# Refining a minibinder against fumarate hydratase

The target is fumarate hydratase: MREIKYEEIVKSVKDMILYSATNLPKDAYKALEDAYKTEKSEVCKQVLKQILDNADIAANEARPLCQDTGLAVFFVKVGEDVKVVGGSLKKAINEGTEQGYKEGYLRASTCHWDTRANLKDEIGYNLPAVIHFDLVEGDVLDIEYAAKGGGSENVSRATVFAPAKGRKGIVEYVKQVISDAGPNPCPPLTVGVGIGGTFEKAVISSKHALFRELGSKNPDPVLESMEEELMVLLNNLGIGAMGMGGTNTVLGVHIEKNPCHIASLPVSVNVQCHSSRHMHIKL

The starting binder is: MELLRRLARNPIIRRKMKKYERNYEKGKMLDFDDFDEDDFDFSHLAQLAWIVYTIFRHRGISFLD

Modelled complex:
């Protein structure tokens, strides 16, 4: 039984939120640099330069990368041999989230679904965090964090196809979702696609796919082929950086698969803006 | 530079930049309570405004002309 202190988790979560709010991950930065070098639109080349300058200033001056500081989204692998001492894991993550968003002068973005009243005085500052737990064998405690803004959430879509739609149906759907999104999710984008499972599993998988390192290859060769096809198709849409018209609409397409019911083909598309504020820690 | 100044003249971008400046003067930066419907319909313009504002602040460039 491995013991991990409640307060250590709180501090780690706070620190990862503070760091990722102002420091663009290296994979995202490199992908944007590459987009800048290959961009054929003079306007979008300048926009990409401004995006990179913003990231440099944010890191050097500890300023937020994005005005939409987002909801806190976590994917957590909890080992069966882990014992959290001094409190619950879920409470530790929420406490660290509140501390990070307060100390970083980040926005409290959670509200009541109907009244739109901000929840900062009822539940807590930018709380509750959106937390997905996965119980695993062993003694690991792995925490993946991303800030998710409204612009990227609002354009994300899911559907359930008849199985006969197949790969071609999925590719066409992803292209349609990104085309319909236009400038709103602040391209260039990371595109996450979830295939299969039950309806909610595909939706969760599409968001988790956003966490995969930009530039990495899919270990499933069929999915890798689909990702490469979609990169070409989506960049040919011409949306470009911040929707200003250009050759770089997406930085990466990441697909996760799940087994399907024989009568069903669920598909979900989630996106992340160019300020891909993600971080992974192993406690 | 010319693109940055052109963006700063857009009415939506300019309004957002002024809001960011007011919050900065209060020591809040992005910690503000108001809900802005423009953030949903023109979310990319709000982010463009933040990028332009950040660069102008860093370079000491006035944008209220």
């Amino acid at each position: 039984m491995r013991e991990i202190k409640y307060e250590e988790i709180v501090k780690s979560v706070k620190d990862m939120i503070l760091y990722s709010a102002t420091n663009l991950p290296k994979d995202a930065y490199k992908a944007l640099e590459d987009a800048y070098k290959t961009e054929k639109s003079e306007v979008c080349k300048q926009v990409l330069k401004q995006i990179l300058d913003n990231a440099d200033i944010a890191a050097n001056e500890a300023r937020p990368l994005c005005q939409d500081t987002g909801l806190a989204v976590f994917f957590v692998k909890v080992g069966e041999d882990v014992k959290v001492v001094g409190g619950s894991l879920k409470k530790a993550i929420n406490e660290g989230t509140e501390q990070g968003y307060k100390e970083g002068y980040l926005r409290a973005s959670t509200c009541h679904w109907d009244t739109r009243a901000n929840l900062k005085d009822e539940i807590g500052y930018n709380l509750p965090a959106v937390i997905h737990f996965d119980l695993v064998e062993g003694d690991v405690l792995d925490i993946e964090y991303a800030a998710k803004g409204g612009g990227s959430e609002n354009v994300s879509r899911a559907t359930v196809f008849a199985p006969a739609k197949g790969r071609k149906g999925i590719v066409e759907y992803v292209k349609q979702v990104i085309s319909d999104a236009g400038p709103n999710p602040c391209p260039p984008l990371t595109v996450g696609v979830g295939i299969g499972g039950t309806f909610e599993k595909a939706v969760i998988s599409s968001k988790h796919a956003l966490f995969r390192e930009l530039g990495s290859k899919n270990p499933d060769p069929v999915l890798e082929s689909m990702e490469e096809e979609l990169m070409v198709l989506l960049n040919n849409l011409g949306i470009g950086a911040m929707g200003m018209g250009g050759t770089n609409t997406v930085l990466g397409v990441h697909i996760e698969k799940n087994p399907c019911h024989i009568a069903s083909l669920p598909v979900s598309v989630n996106v992340q803006c160019h300020s891909s504020r993600h971080m992974h820690i192993k406690l | 530079m010319e693109l940055l100044r052109r963006l700063a003249r857009n009415p939506i971008i300019r309004r957002k930049m002024k809001k960011y400046e007011r919050n900065y003067e209060k020591g809040k930066m992005l910690d503000f309570d108001d809900f802005d419907e423009d953030d949903f319909d023109f979310s990319h313009l709000a982010q463009l405004a933040w990028i332009v504002y950040t660069i102008f602040r860093h370079r000491g460039i006035s944008f209220l002309d």

All structures and effects on binding described here are computed predictions, with no laboratory measurement behind them.

## The binder's helices against target Q50 and Q67

The first mutant is L4→F + G27→S. In the starting design, our initial reference, L4 in helix 1 rests against target Q50, and loop residue G27 grazes target Y105. Relative to the reference, the mutant is predicted to bind worse, so both replacements are dropped. F4 still meets target Q50, but binder L3 loses target Q46, perhaps because the bulkier ring shifts the helix.

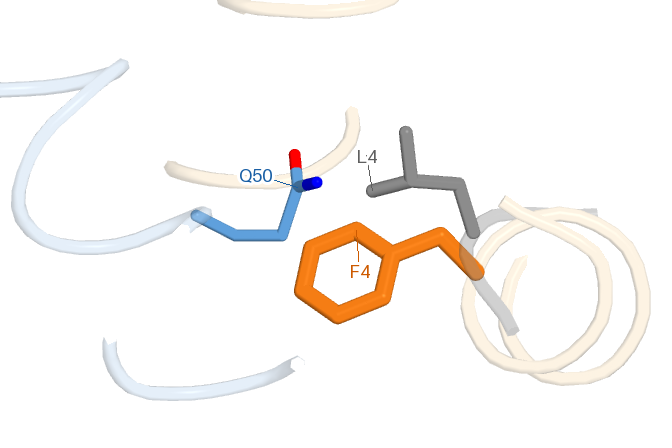
L4→F beside target Q50, with the old side chain gray, the new one orange and the target blue. Dashes in these pictures mark polar contacts in a single prediction; a bond that most other predictions lack is treated as absent in the text.

In K28→L + A46→I, the original loop lysine brushes target Y105, and the helix 4 alanine sits against target Q67. Carrying this pair, the binder is expected to attach far less firmly, and the reference stands. I46 still touches target Q67, while L28 has no stable partner. Binder F40 gains target N154, but binder L3 leaves target Q46 and binder D39 loses its salt bridge to target R107. Isoleucine may crowd the site, though either replacement could be responsible.

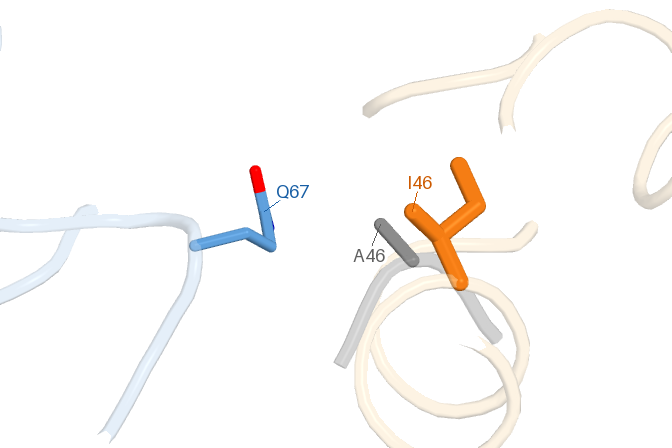
A46→I beside target Q67.

L7→Q + Y24→H changes two residues in marginal contact, L7 with target Q50 and Y24 with target R63. If tested, this mutant is predicted to come out ahead, and it becomes the reference. Q7 hydrogen-bonds to target Q50, while H24 makes no lasting contact. Binder M29 and W50 gain packing on target P64 and R63, respectively, although binder L4, L48 and R59 lose interactions. Pairing two glutamine amides plausibly helps, but its effect cannot be separated from that of H24.

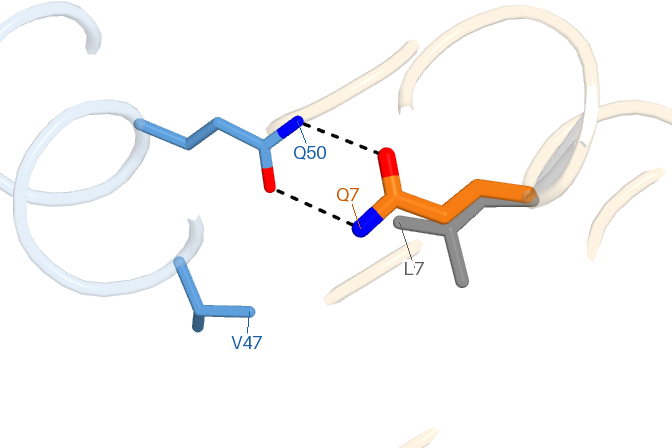
L7→Q with target V47 and Q50.

## Helix 4 and the stretch leading into it

Next is F32→Y + I51→R. Binder F32 lies against target R107, and binder I51 against target Q50 and N54. Relative to the reference, the pair greatly weakens the modelled association and is discarded. No reliable bound arrangement emerges, so there are no new contacts to read. A long, charged arginine in place of a compact hydrophobic residue seems a likelier cause than the added hydroxyl.

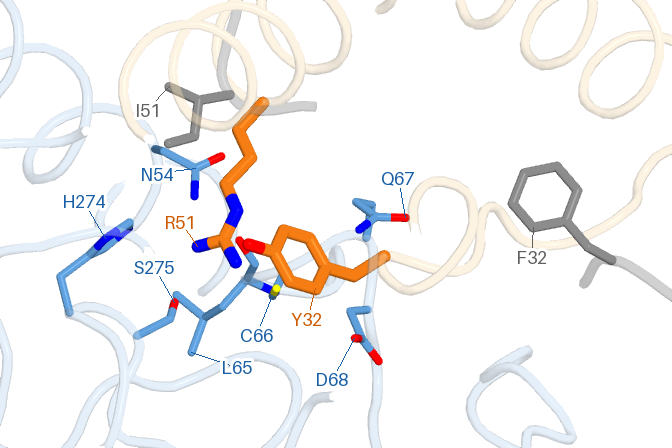
I51→R + F32→Y overlaid on the reference pose, with target N54, L65 to D68, H274 and S275.

F40→N + L48→F alters a helix 3 residue touching target N154 and a helix 4 residue skimming target Q50, M242 and M244. For this mutant, we expect binding on par with the reference, and a tie leaves the reference in place. F48 settles against target V47, M242 and M244, while N40 loses its partner. Added hydrophobic packing may be offset by that loss and others, including binder W50's packing on target P64.

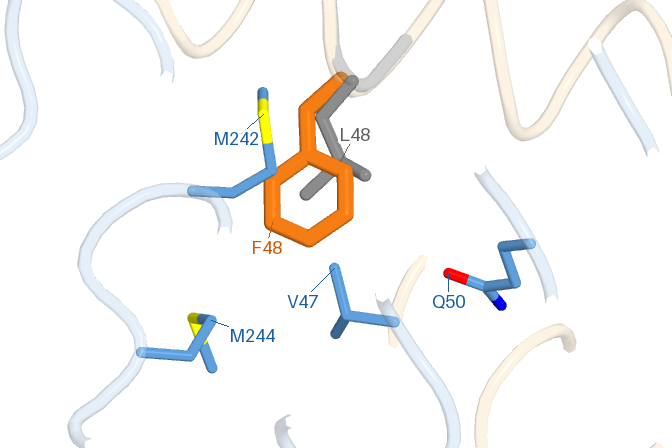
L48→F among target V47, Q50, M242 and M244.

D33→A + R59→I removes two charges: D33 forms a salt bridge with target K120, and R59 just reaches target D53. Should these replacements be made, predicted recognition of the target stays about the same, so neither is kept. Neither new side chain holds a contact, and binder D31 loses a hydrogen bond to target Y125. The salt bridge apparently contributes little, as is common where water competes for the charges.

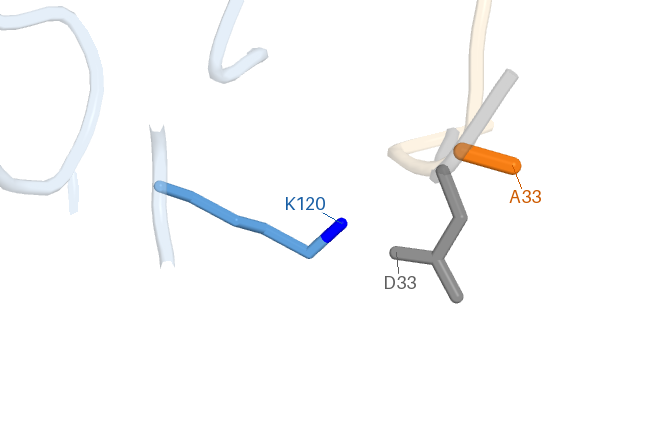
D33→A beside target K120.

In D41→K + S43→P, both original residues face target N184: D41 grazes it and S43 hydrogen-bonds to its backbone. Relative to the reference, this mutant is predicted to bind better, and it becomes the new reference, with Q7 and H24 retained. P43 nestles against target G151 and N184, while K41 still only grazes the latter. Proline may stiffen the start of helix 4 while offering a packing surface, though the charge reversal could also contribute. The gain comes despite the loss of binder D33's salt bridge and binder D31's bond to target Y125.

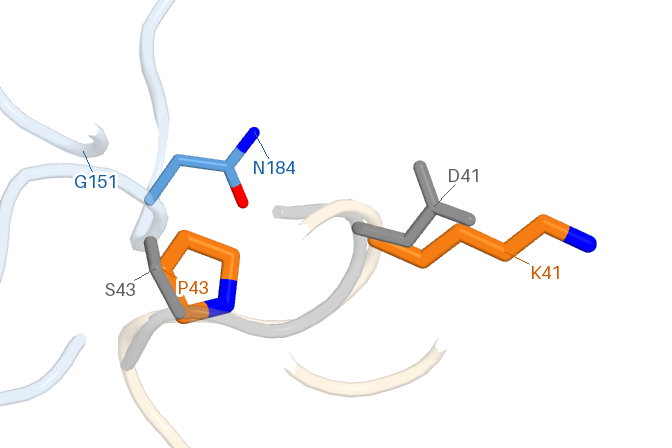
S43→P + D41→K with target G151 and N184.

F40→Y + R59→K makes conservative replacements at two positions that now lack any consistent target contact. Carrying them, the binder is expected to attach about as firmly, and the reference is unchanged. Y40 only brushes target N154 and K59 remains unengaged, which probably explains why so little changes.

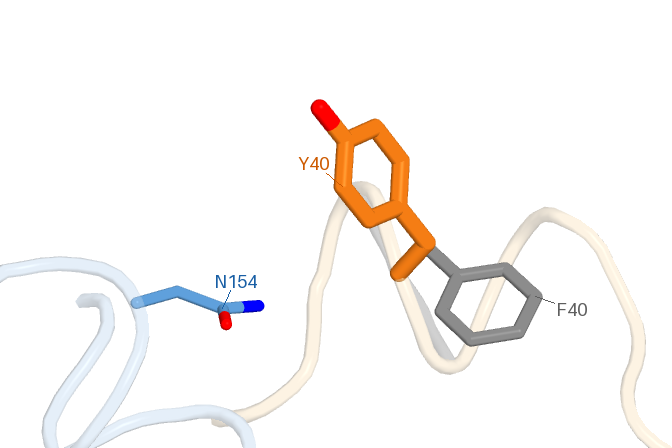
F40→Y near target N154.

## Around the target's loop from R63 to T69

In M29→V + H58→K, binder M29 starts against target R63 and P64, while binder H58 leans on target I57 and hydrogen-bonds to target E61. If tested, the mutant is predicted to come out level with the reference, so it is set aside. V29 loses the methionine's contacts. K58 keeps the packing on target I57 and forms a salt bridge with target E61, suggesting that lysine's hydrocarbon stem and charged tip can cover both of histidine's roles.

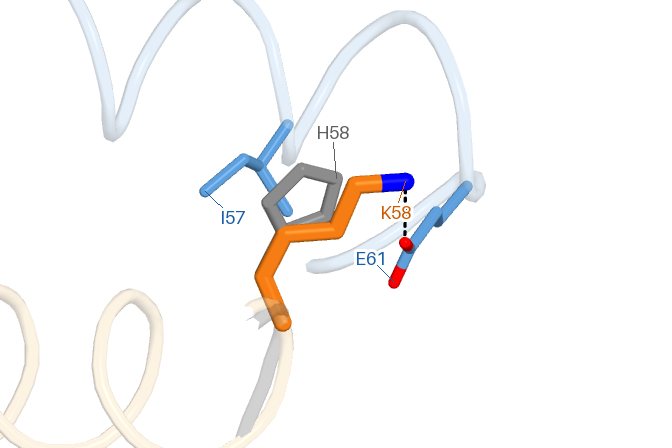
H58→K with target I57 and E61.

Consider D31→Y + Q47→I. Binder D31 makes a backbone hydrogen bond to target R107. Binder Q47 hydrogen-bonds to the backbone of target L65 and Q67 and fits against target C66, C186 and M242. The pair leaves the computed association essentially unaltered and is not adopted. I47 gives up the hydrogen bonds but keeps the packing and adds target D68, while Y31 merely skims target R63. Nearby contacts rearrange, with binder Y20 now hydrogen-bonding to target Q67. Filling the space at position 47 may matter more than glutamine's particular bonds.

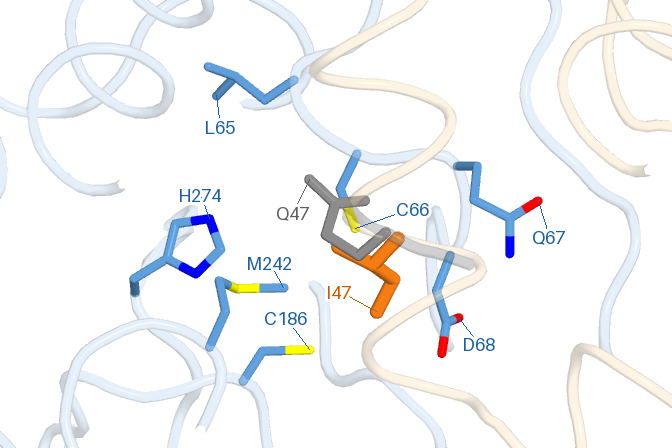
Q47→I among target L65 to D68, C186, M242 and H274.

D39→Y + A46→V involves two neighbours of target Q67, which D39 touches lightly and A46 more fully. For this mutant, we expect binding comparable to the reference's, so neither replacement is retained. V46 stays against target Q67. Y39 lies on target D68 and hydrogen-bonds to it and to the backbone of target G150 and G151, while binder P43 loses target G151. Binder D33 also regains its salt bridge. The contacts do not explain why these additions bring no net gain.

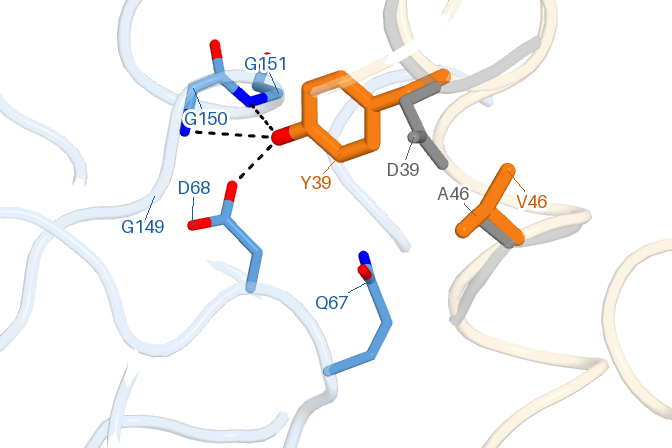
D39→Y + A46→V with target Q67, D68 and G149 to G151.

A46→N + Q47→W changes adjacent helix 4 residues, the alanine on target Q67 and the glutamine that reaches between the target's L65–Q67 stretch, C186 and M242. Should both be made, recognition is predicted to deteriorate sharply, and the reference holds. The binder can no longer be placed on the target with confidence. Tryptophan may be too large for this recess, although the larger, polar asparagine could share the blame.

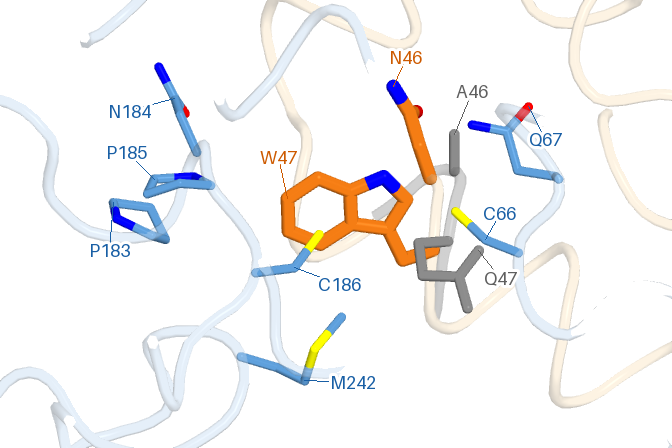
Q47→W + A46→N overlaid on the reference pose, with target C66, Q67, P183 to C186 and M242.

## The target's helical face and the adjoining loop

In L3→F + Q47→T, the original leucine rests on target Q46, and the glutamine fills the same recess, bonded to the target backbone. Relative to the reference, the mutant is predicted to bind about equally well and is not carried forward. F3 spreads over target V43, Q46, V47 and Q50. T47 keeps target C66, C186 and M242 and hydrogen-bonds to target Q67, which binder A46 no longer touches. Again, a modestly sized residue that preserves the packing appears sufficient at position 47.

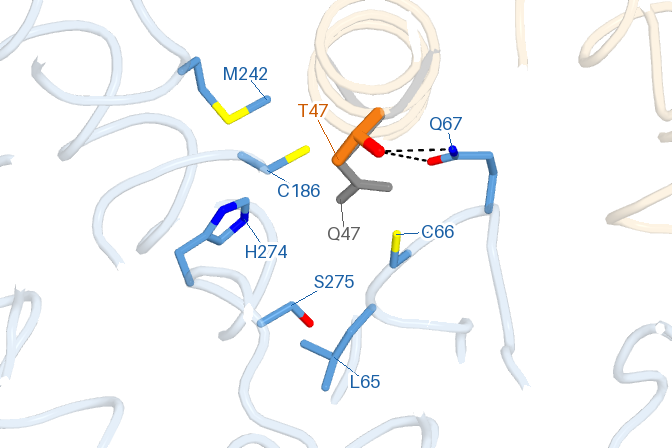
Q47→T among target L65 to Q67, C186, M242, H274 and S275.

L3→Y + A46→L enlarges the residues lying against target Q46 and Q67, respectively. Carrying both, the binder is expected to attach less firmly, so they are dropped. Y3 touches target Q46 and Q50, L46 still meets target Q67, and binder D33's salt bridge returns, so the contacts offer no clear cause. Given the results with valine and isoleucine, a size limit at position 46 is plausible, though Y3 cannot be excluded.

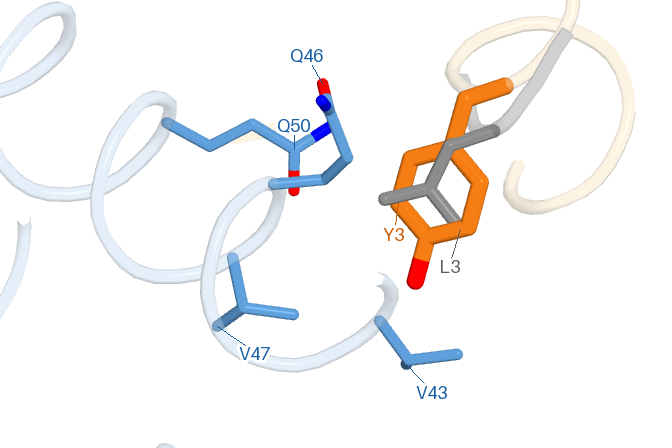
L3→Y with target V43, Q46, V47 and Q50.

In W50→Y + I55→D, binder W50 initially covers target R63, P64, C66 and Q67 and hydrogen-bonds to the P64 backbone, while binder I55 rests on target Q50. If tested, this mutant is predicted to fall behind the reference and is not kept. Y50 preserves the hydrogen bond and much of the packing. D55 loses the isoleucine's contact and sits near target D53, making repulsion between like charges a likely contributor.

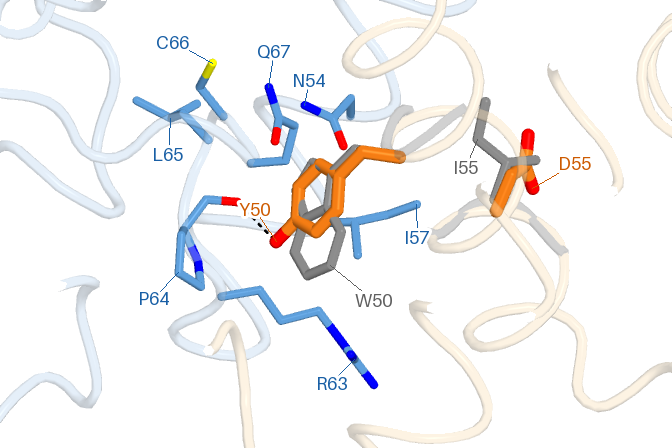
W50→Y + I55→D with target N54, I57 and R63 to Q67.

L30→V + A46→V replaces a loop leucine that spans target P64, Q67 and R107, along with the alanine on target Q67. Relative to the reference, the modelled association is about the same, and neither replacement is kept. V30 reaches only target R107, while V46 maintains the alanine's contact. The leucine's longer reach seems dispensable, at least alongside V46.

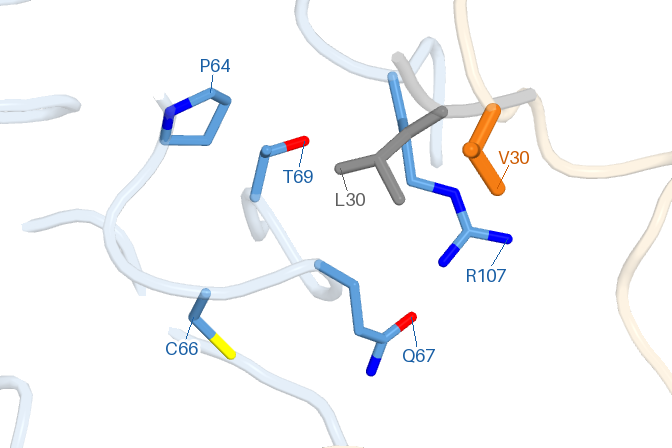
L30→V with target P64, C66, Q67, T69 and R107.

## The interface as a whole

The best design carries L7→Q + Y24→H + D41→K + S43→P and is predicted to bind better than the start, with a confidently modelled interface.

Its sequence is: MELLRRQARNPIIRRKMKKYERNHEKGKMLDFDDFDEDDFKFPHLAQLAWIVYTIFRHRGISFLD

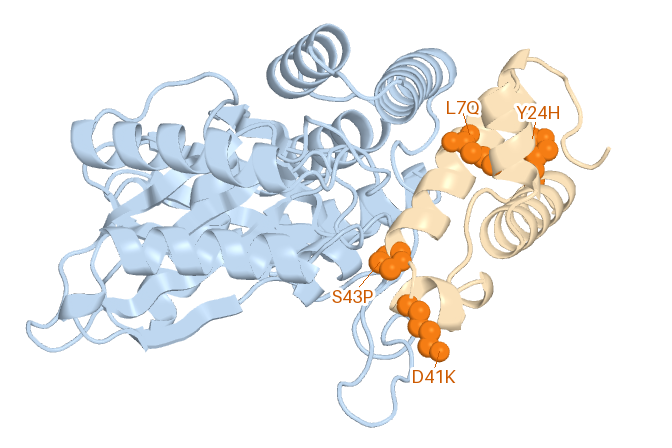
The final complex, with the target pale blue, the binder pale orange and side chains that differ from the start as orange spheres.

The predictions favor an interface carried by binder helix 4, supported by L3 and Q7 on the target's helical face and by binder residues 29 to 32 on its loops. Because replacements come in pairs, preferences at single positions remain inferences.

On the binder, they point to a hydrogen-bonding residue at 7 for target Q50 and a proline at 43 beside target N184. Position 46 suits a small side chain, alanine or valine. Position 47 accepts glutamine, isoleucine or threonine against target C66, C186 and M242. The favored designs keep tryptophan at 50 over the target's loop, isoleucines at 51 and 55, and histidine or lysine at 58 for target I57 and E61.

The predictions argue against anything larger than valine at binder position 46, tryptophan at 47, arginine at 51, an acid at 55 and possibly an aromatic ring at 4. Extra contacts from positions 3, 39 and 48 bring no computed advantage in the pairs tried, and the salt bridge to target K120 appears expendable.